# Redesigning a minibinder against a Rhizobium BON domain-containing protein

Target, a BON domain-containing protein from an unclassified Rhizobium: MVMPERNFHGLRPQSDLETPNGASLETRVANALAKDGSLDASNIVVIDVNGQITLRGAVSSKAEARRATEVAGSIDGVSSIVNDLEIVAGNG

Starting minibinder: SNFYGLSEEKILIRKDKNGKPLVIADGGGEVAEIALILAEKAKNIKSKEELEEAVKEIVEKFPNAVKFEVVEIKPEDPKYVQAWEVTIIFKN

Co-folded model of the target and the binder:
């Protein structure tokens, strides 16, 4: 049985519209990568294991891989990252 | 990685002005496991020598880790005030 839980339906402060409070670390990192305009995150998978964030998948350049680790590292709760990204030219 | 029965993996450790560490492994597997352990220890590591001692203790538990080197590096991102690179040589 699903019981709907409504917040007040008015406008929320703009800072609250991006990522829900209580969102998992994986979700917060994934959202940050998706919103970053300097990389294409569509082929990146984010996995959280005990506070270590693994980035798997593919990006089109070394610079994009580096940017992905910088963005992930900027999220509160991330202190360890595994860069498991492949560089695939023409991806994206 | 290396084709001669050895592989070279890297862990980057950076600390911001508040001493908060970020630890990045360049792949999965054993280097990722070591990076997770280092992330817990890095909060209290303040010098190259302390990092070397921590890495030495950790890699003793990893029989495939045959050598390591720690180098202090200059962080390119001004958010960080200290950085080290740990290179670990694994046998395949």
């Amino acid at each position: 049985m699903v019981m709907p839980e409504r917040n007040f339906h008015g406008l929320r402060p703009q800072s609250d519209l991006e990522t829900p409070n209580g969102a998992s670390l994986e979700t917060r990192v994934a959202n940050a990568l998706a919103k970053d305009g300097s990389l294409d995150a569509s082929n990146i998978v984010v996995i959280d294991v005990n506070g270590q964030i693994t980035l798997r998948g593919a990006v089109s350049s070394k610079a994009e891989a580096r940017r992905a680790t910088e963005v992930a590292g900027s999220i509160d709760g991330v202190s360890s990252i595994v860069n498991d990204l492949e560089i695939v030219a023409g991806n994206g | 990685s290396n084709f001669y029965g050895l592989s070279e993996e890297k862990i980057l450790i950076r600390k911001d002005k508040n001493g908060k560490p970020l630890v990045i492994a360049d792949g999965g597997g054993e280097v990722a496991e070591i990076a997770l352990i280092l992330a817990e220890k890095a909060k209290n590591i303040k010098s190259k020598e302390e990092l070397e001692e921590a890495v030495k203790e950790i890699v003793e538990k990893f029989p495939n880790a045959v050598k390591f080197e720690v180098v202090e590096i200059k962080p390119e991102d001004p958010k960080y005030v200290q950085a080290w690179e740990v290179t670990i040589i694994f046998k395949n």

Every structure and every effect on binding described here was computed, not measured.

## 1. G27H and A32Q

G27H with A32Q was predicted to be damaging. On the binder's first helix, Gln32 kept alanine's backbone hydrogen bond to target Gln52 and its packing against Val82, and added a hydrogen bond to Gln52. Binder loop residue His27 only grazed the target, as glycine had. These contacts did not explain the loss, and the starting sequence remained the working design.

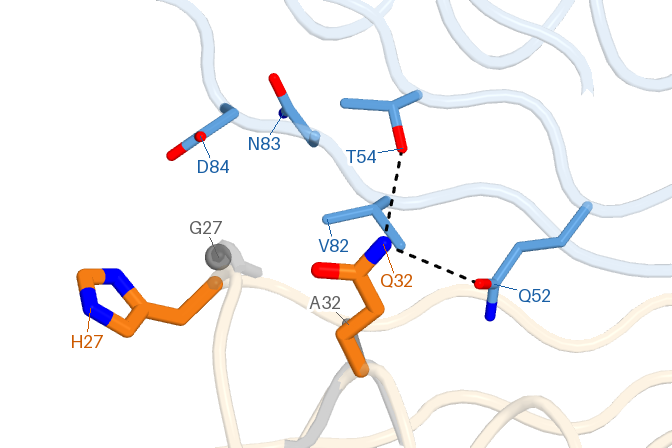
A32Q and G27H near target Gln52, Val82 and Asn83, with old side chains gray, new ones orange and target residues blue. Only one of the repeated predictions is pictured each time, with dashes for its possible hydrogen bonds; only those that persist from model to model count as bonds in the text.

## 2. L36K and E76D

The predicted effect of L36K with E76D was positive, and both swaps entered the working design. Binder Leu36 had packed against target Gln52, whereas lysine only brushed Gln52 and Ser80. Binder Asp76, in a loop, came near the like-charged target Glu70, and the binder's Val23 and Ala25 lost contacts with target Ser79 and Val82, respectively. Lysine may suit its polar surroundings better than leucine, but the contacts offered no clear reason for the gain.

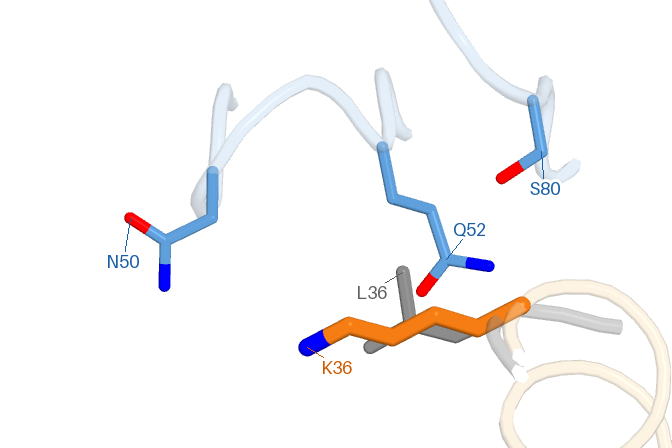
L36K beside target Asn50, Gln52 and Ser80.

## 3. I24M and A39L

I24M with A39L was predicted to be severely damaging, and no reliable complex emerged. Ile24, on the binder's second strand, had packed between target Thr69 and Ile81, while binder Ala39 had skimmed Ser79 and Ser80. Flexible methionine may have fitted less well, or leucine may have crowded the target.

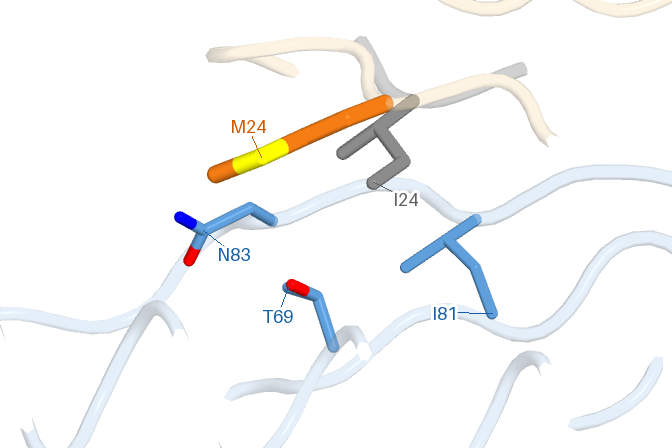
I24M laid onto the working design's pose, with target Thr69, Ile81 and Asn83.

## 4. A39L and D76R

Pairing A39L with D76R had a strongly negative predicted effect. Binder Leu39 packed against target Ser79, Arg76 made no lasting contact where aspartate had approached target Glu70, and binder Ala25 regained its packing on Val82. On paper these changes looked helpful, so the contacts left the decline unexplained.

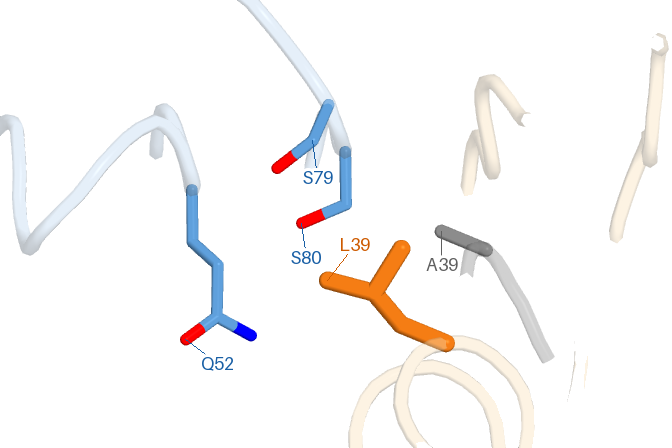
A39L near target Gln52, Ser79 and Ser80.

## 5. A32L and A35L

Together, A32L and A35L were predicted to be highly damaging. Binder Leu32 retained alanine's contacts with target Gln52 and Val82, and Leu35 turned a glancing touch into packing against Ser80. Binder Asp26 and Gly27 also gained hydrogen bonds to target Asn83. Despite these additions, the helix may need small side chains to sit comfortably against the target's sheet.

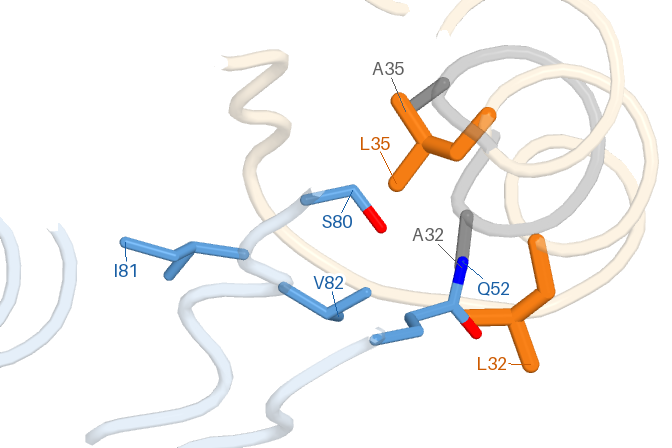
A32L and A35L facing target Gln52, Ser80 and Val82.

## 6. I24F and A32T

For I24F with A32T, the predicted effect was sharply negative, and the binder could not be placed with confidence. Both swaps enlarged a binder residue already packed against the target, Ile24 at Thr69 and Ile81, and Ala32 at Val82. Threonine is also less suited to a helix than alanine, so either could have been responsible.

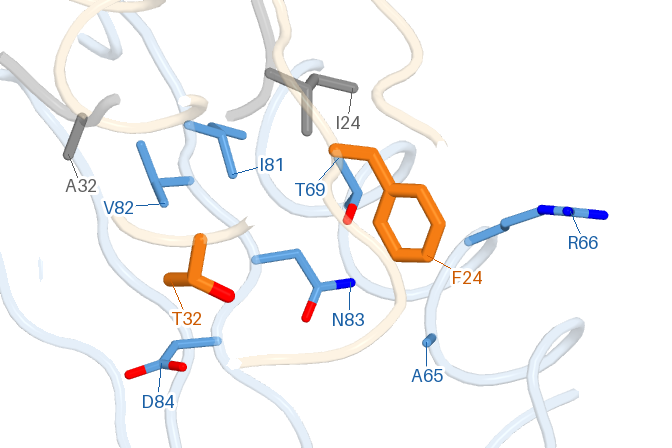
I24F and A32T with target Thr69, Ile81 and Val82.

## 7. I24P and A25G

I24P with A25G was predicted to be very damaging, leaving no dependable pose. Binder Ala25 had made backbone hydrogen bonds with target Ile81 and Asn83, pairing the two proteins strand to strand. Proline lacks a backbone NH and glycine is very flexible, so together they probably undermined that binder strand.

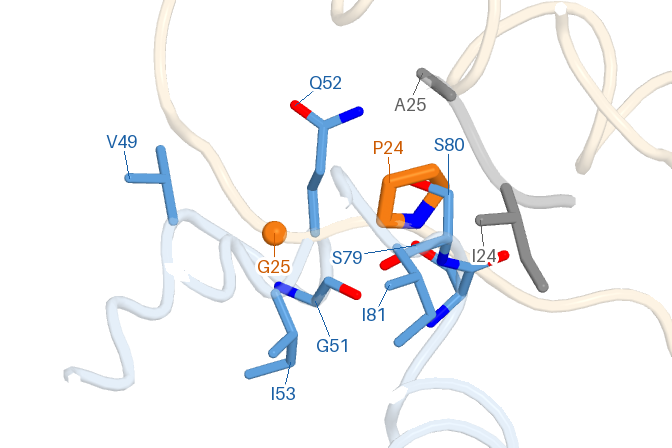
A25G and I24P laid onto the working design's pose, with target Gln52, Ser80 and Ile81.

## 8. I24V and A32E

A large negative effect was predicted for I24V with A32E. Binder Val24 still packed against target Thr69 and Ile81. Glu32 kept alanine's contacts and added packing on Gln52, while binder Gly27 gained a backbone hydrogen bond to Asn83. No contact accounted for the loss, though valine fills less space and a carboxylate against hydrophobic Val82 could be costly.

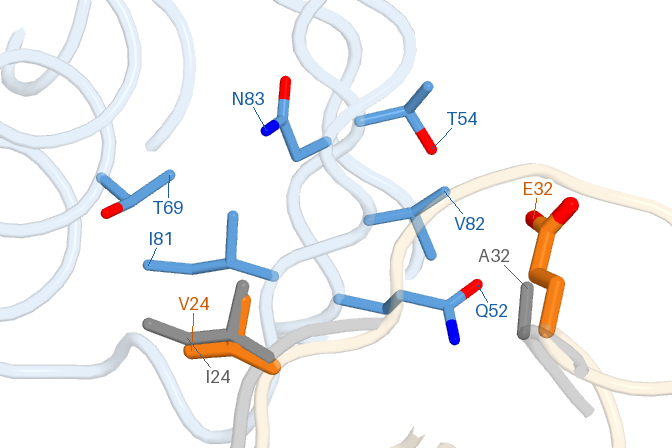
I24V and A32E near target Gln52, Thr69, Ile81 and Val82.

## 9. A25E and D26E

A25E with D26E was predicted to be severely damaging, and the model gave no trustworthy complex. Binder Asp26 had only grazed target Asn83, whereas Ala25 belonged to the strand pairing. A long, charged side chain there seemed the likelier problem, although the swaps were not separated.

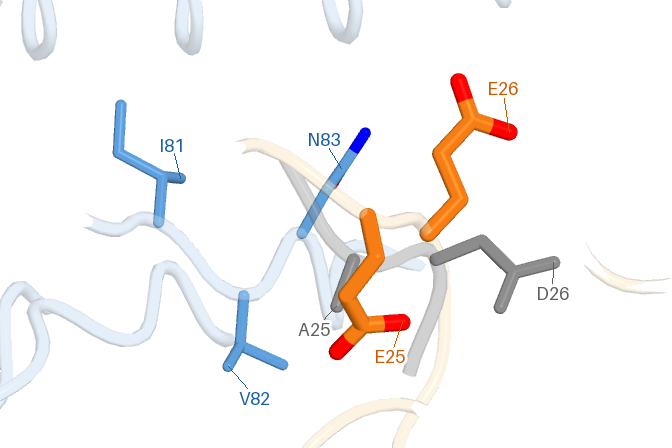
A25E and D26E alongside target Ile81, Val82 and Asn83.

## 10. V23I and K36E

V23I with K36E was predicted to be tolerated, with no real change, and was not carried forward. Binder Ile23 preserved valine's backbone hydrogen bond to target Ile81 and added packing on Ser80. Glu36, like lysine, only brushed Gln52 and Ser80, and now Val49 too. Unless the swaps offset each other, the sign of the charge at binder position 36 mattered little.

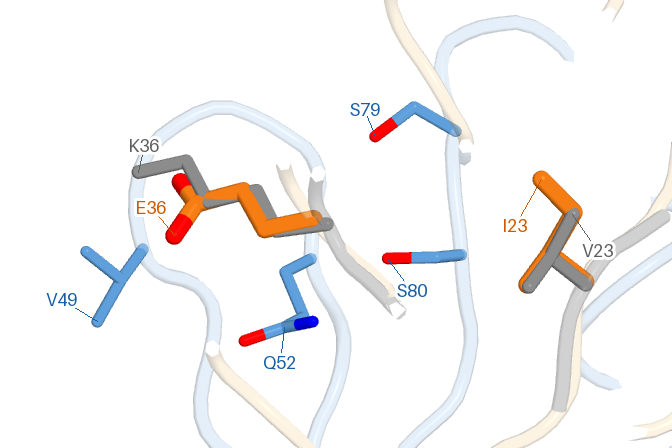
V23I and K36E near target Val49, Gln52 and Ser80.

## 11. I24F and D76R

The predicted effect of I24F with D76R was strongly negative. Binder Phe24 packed against target Thr69 and Ile81, as isoleucine had. Arg76 found no stable partner, and binder Asp77 no longer lay near target Glu70. Binder Leu22 and Gly27 gained contacts with Ser79 and Asn83, respectively. The contacts gave no explanation, but each swap had already appeared in another poor mutant.

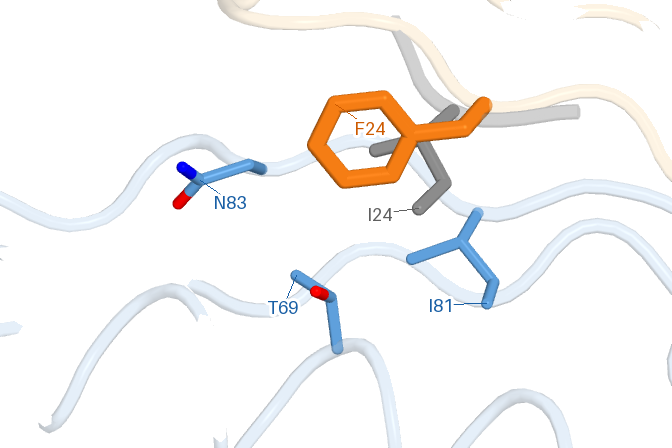
I24F with target Thr69, Ile81 and Asn83.

## 12. G27L and Y80R

Combining G27L with Y80R was predicted to be highly damaging. In a binder loop, Arg80 formed a salt bridge with target Glu70, which tyrosine had scarcely reached, and binder Asp77 packed on Glu70 too. However, Leu27 grazed only target Val82, losing glycine's light contact with Asn83 and Asp84, and binder Ala32 stopped packing on Val82. The salt bridge may have been outweighed by a poorer fit there.

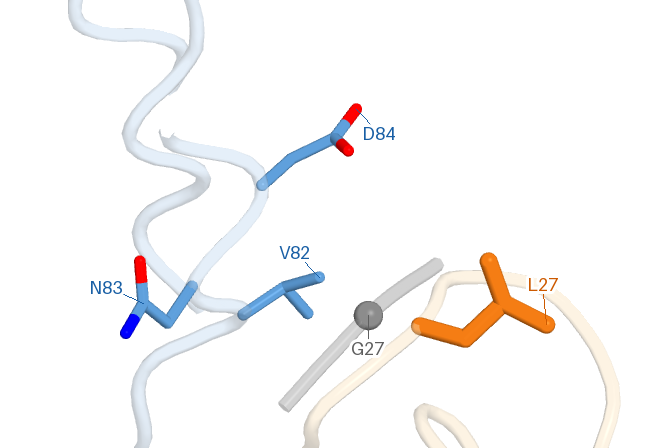
G27L near target Val82, Asn83 and Asp84.

## 13. A35Y and D76K

A35Y with D76K had a strongly negative predicted effect, and the pose became uncertain. Binder Ala35 had lain just against target Gln52 and Ser80, perhaps leaving no room for tyrosine. Lys76 reversed a binder charge near target Glu70, and like Arg76 before it, came with a poor outcome.

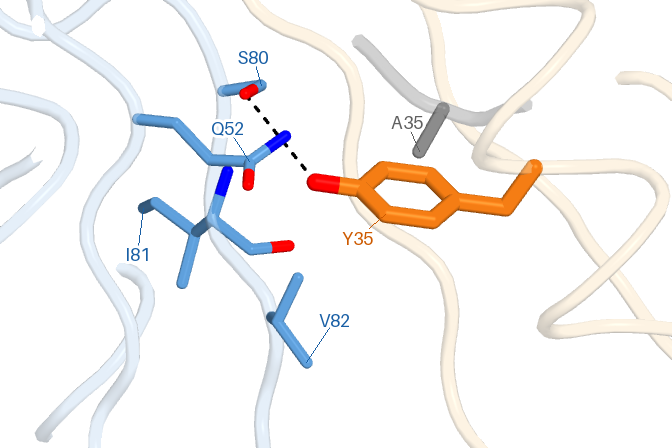
A35Y facing target Gln52, Ser80 and Val82.

## 14. I24A and A39L

I24A with A39L was predicted to be very damaging, and no convincing complex was modelled. Alanine removed most of the binder side chain that had packed against target Thr69 and Ile81, plausibly leaving a gap. Binder Leu39, near target Ser79, had also been in poor mutants 3 and 4, so it could have contributed.

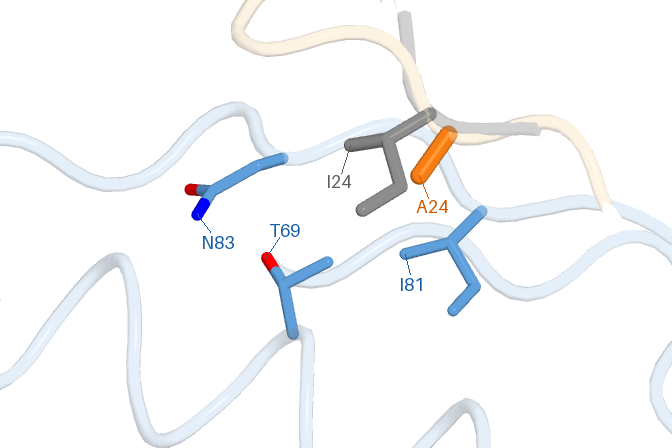
I24A with target Thr69, Ile81 and Asn83.

## 15. I24K and A25T

The predicted effect of I24K with A25T was heavily negative, with no reliable placement of the binder. Lysine brought a charge to the binder position that had packed against target Thr69 and Ile81, probably a poor match for that largely nonpolar surface. Threonine added bulk where binder Ala25 had paired with Ile81 and Asn83.

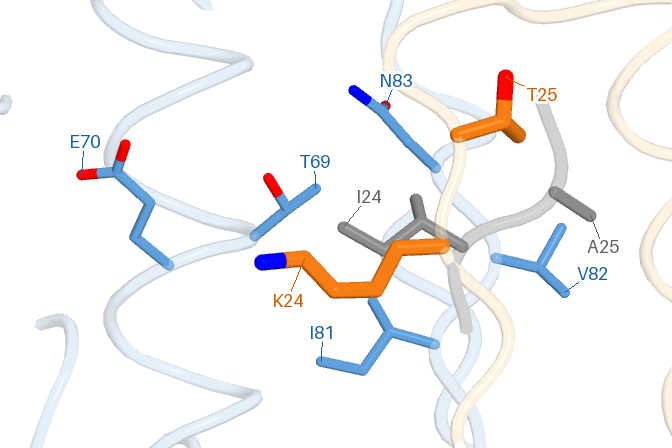
I24K and A25T beside target Thr69, Ile81, Val82 and Asn83.

## 16. G27N and D76E

G27N with D76E was predicted to be tolerated but essentially neutral, so the working design stood. Binder Asn27 skimmed target Val82, Asn83 and Asp84, as glycine had. Binder Glu76 exchanged aspartate's proximity to target Glu70 for a salt bridge with Arg66, while binder Ala32 lost its packing on Val82. Gain and loss may have cancelled.

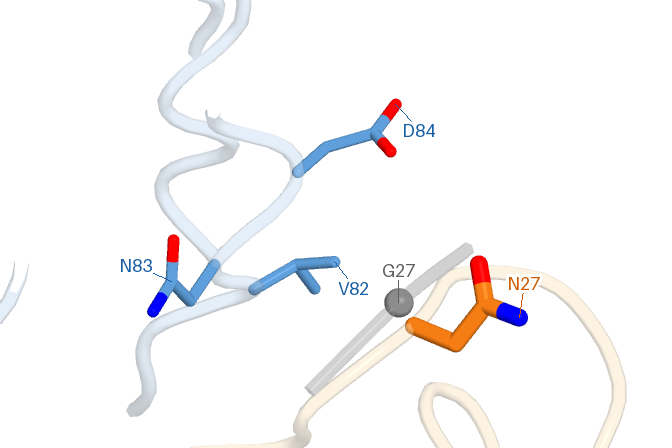
G27N near target Val82, Asn83 and Asp84.

## 17. G28P and E33D

G28P with E33D was predicted to be advantageous, and this mutant became the working design. Binder Pro28 packed against target Asp84, which glycine had hardly touched, and may have stiffened the loop after the pairing strand. Neither acid at binder position 33 made steady contact, but binder Asp76 gained a salt bridge with target Arg66. Proline offered the more direct explanation, though it was not tested alone.

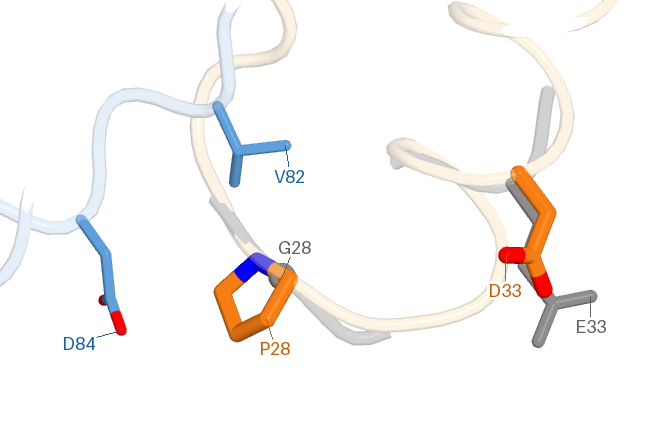
G28P and E33D, with target Val82 and Asp84.

## 18. R14K and D77E

For R14K with D77E, the predicted effect was positive, and both swaps joined the working design. On the binder's first strand, Arg14 had formed a salt bridge with target Glu70, which lysine only grazed. Binder Glu77 stayed near that like charge and now packed against it. The longer side chain may have fitted better, but the charges did not explain the gain.

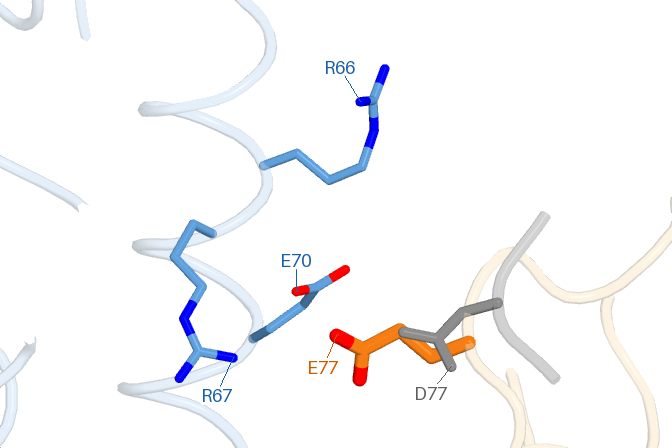
D77E near target Arg66, Arg67 and Glu70.

## 19. K14Y and L22N

K14Y with L22N was predicted to be severely damaging, and no secure pose remained. Binder Leu22 had packed on target Gly73, where the lack of a side chain exposes the helix surface, and polar asparagine probably covered it poorly. Tyr14 also replaced the binder's positive charge near target Glu70 with a bulky ring.

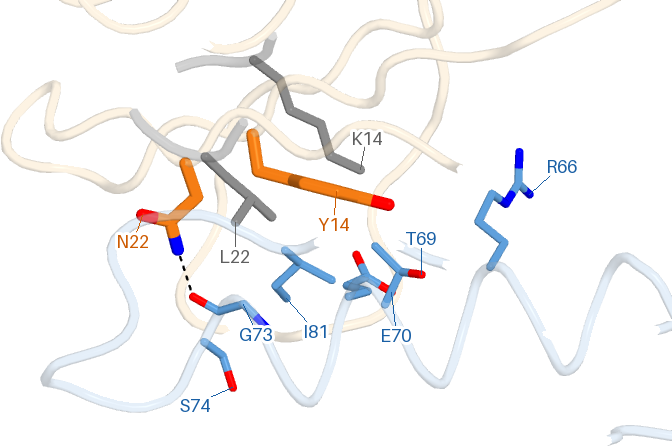
L22N and K14Y with target Thr69, Glu70, Gly73 and Ile81.

## What this target wants

The best design was mutant 18, carrying R14K, G28P, E33D, L36K, E76D and D77E. It had a confidently modelled interface and was predicted to bind far better than the start.

Final sequence: SNFYGLSEEKILIKKDKNGKPLVIADGPGEVADIAKILAEKAKNIKSKEELEEAVKEIVEKFPNAVKFEVVEIKPDEPKYVQAWEVTIIFKN

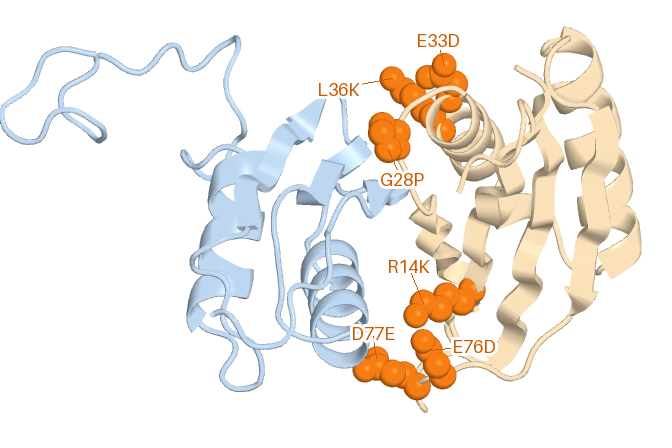
The final complex, with the target pale blue, the binder pale orange and side chains that differ from the start as orange spheres.

The predictions favor a binder strand whose backbone, at positions 23 and 25, pairs with target Ile81 and Asn83. Binder position 23 accepted valine or isoleucine, while every mutant replacing Ala25 lost its pose. Hydrophobic side chains from this strand carry the packing, with Leu22 on target Gly73 and Ile24 against Thr69 and Ile81. Every mutant replacing Ile24 fared much worse, although swaps always came in pairs, so individual preferences remain inferences.

On the binder helix, the predictions favor alanine at 32, against target Gln52 and Val82, and at 35 and 39, while position 36 accepted either charge. In the binder loops they favor proline at 28 against target Asp84, glycine or asparagine at 27, and acids at 76 and 77 near target Arg66 and Glu70.

The changes to avoid are added bulk on the helix face, charged or strand-breaking residues at binder positions 24 and 25, and a positive charge at 76. Extra hydrogen bonds and salt bridges were, on their own, a poor guide to predicted binding.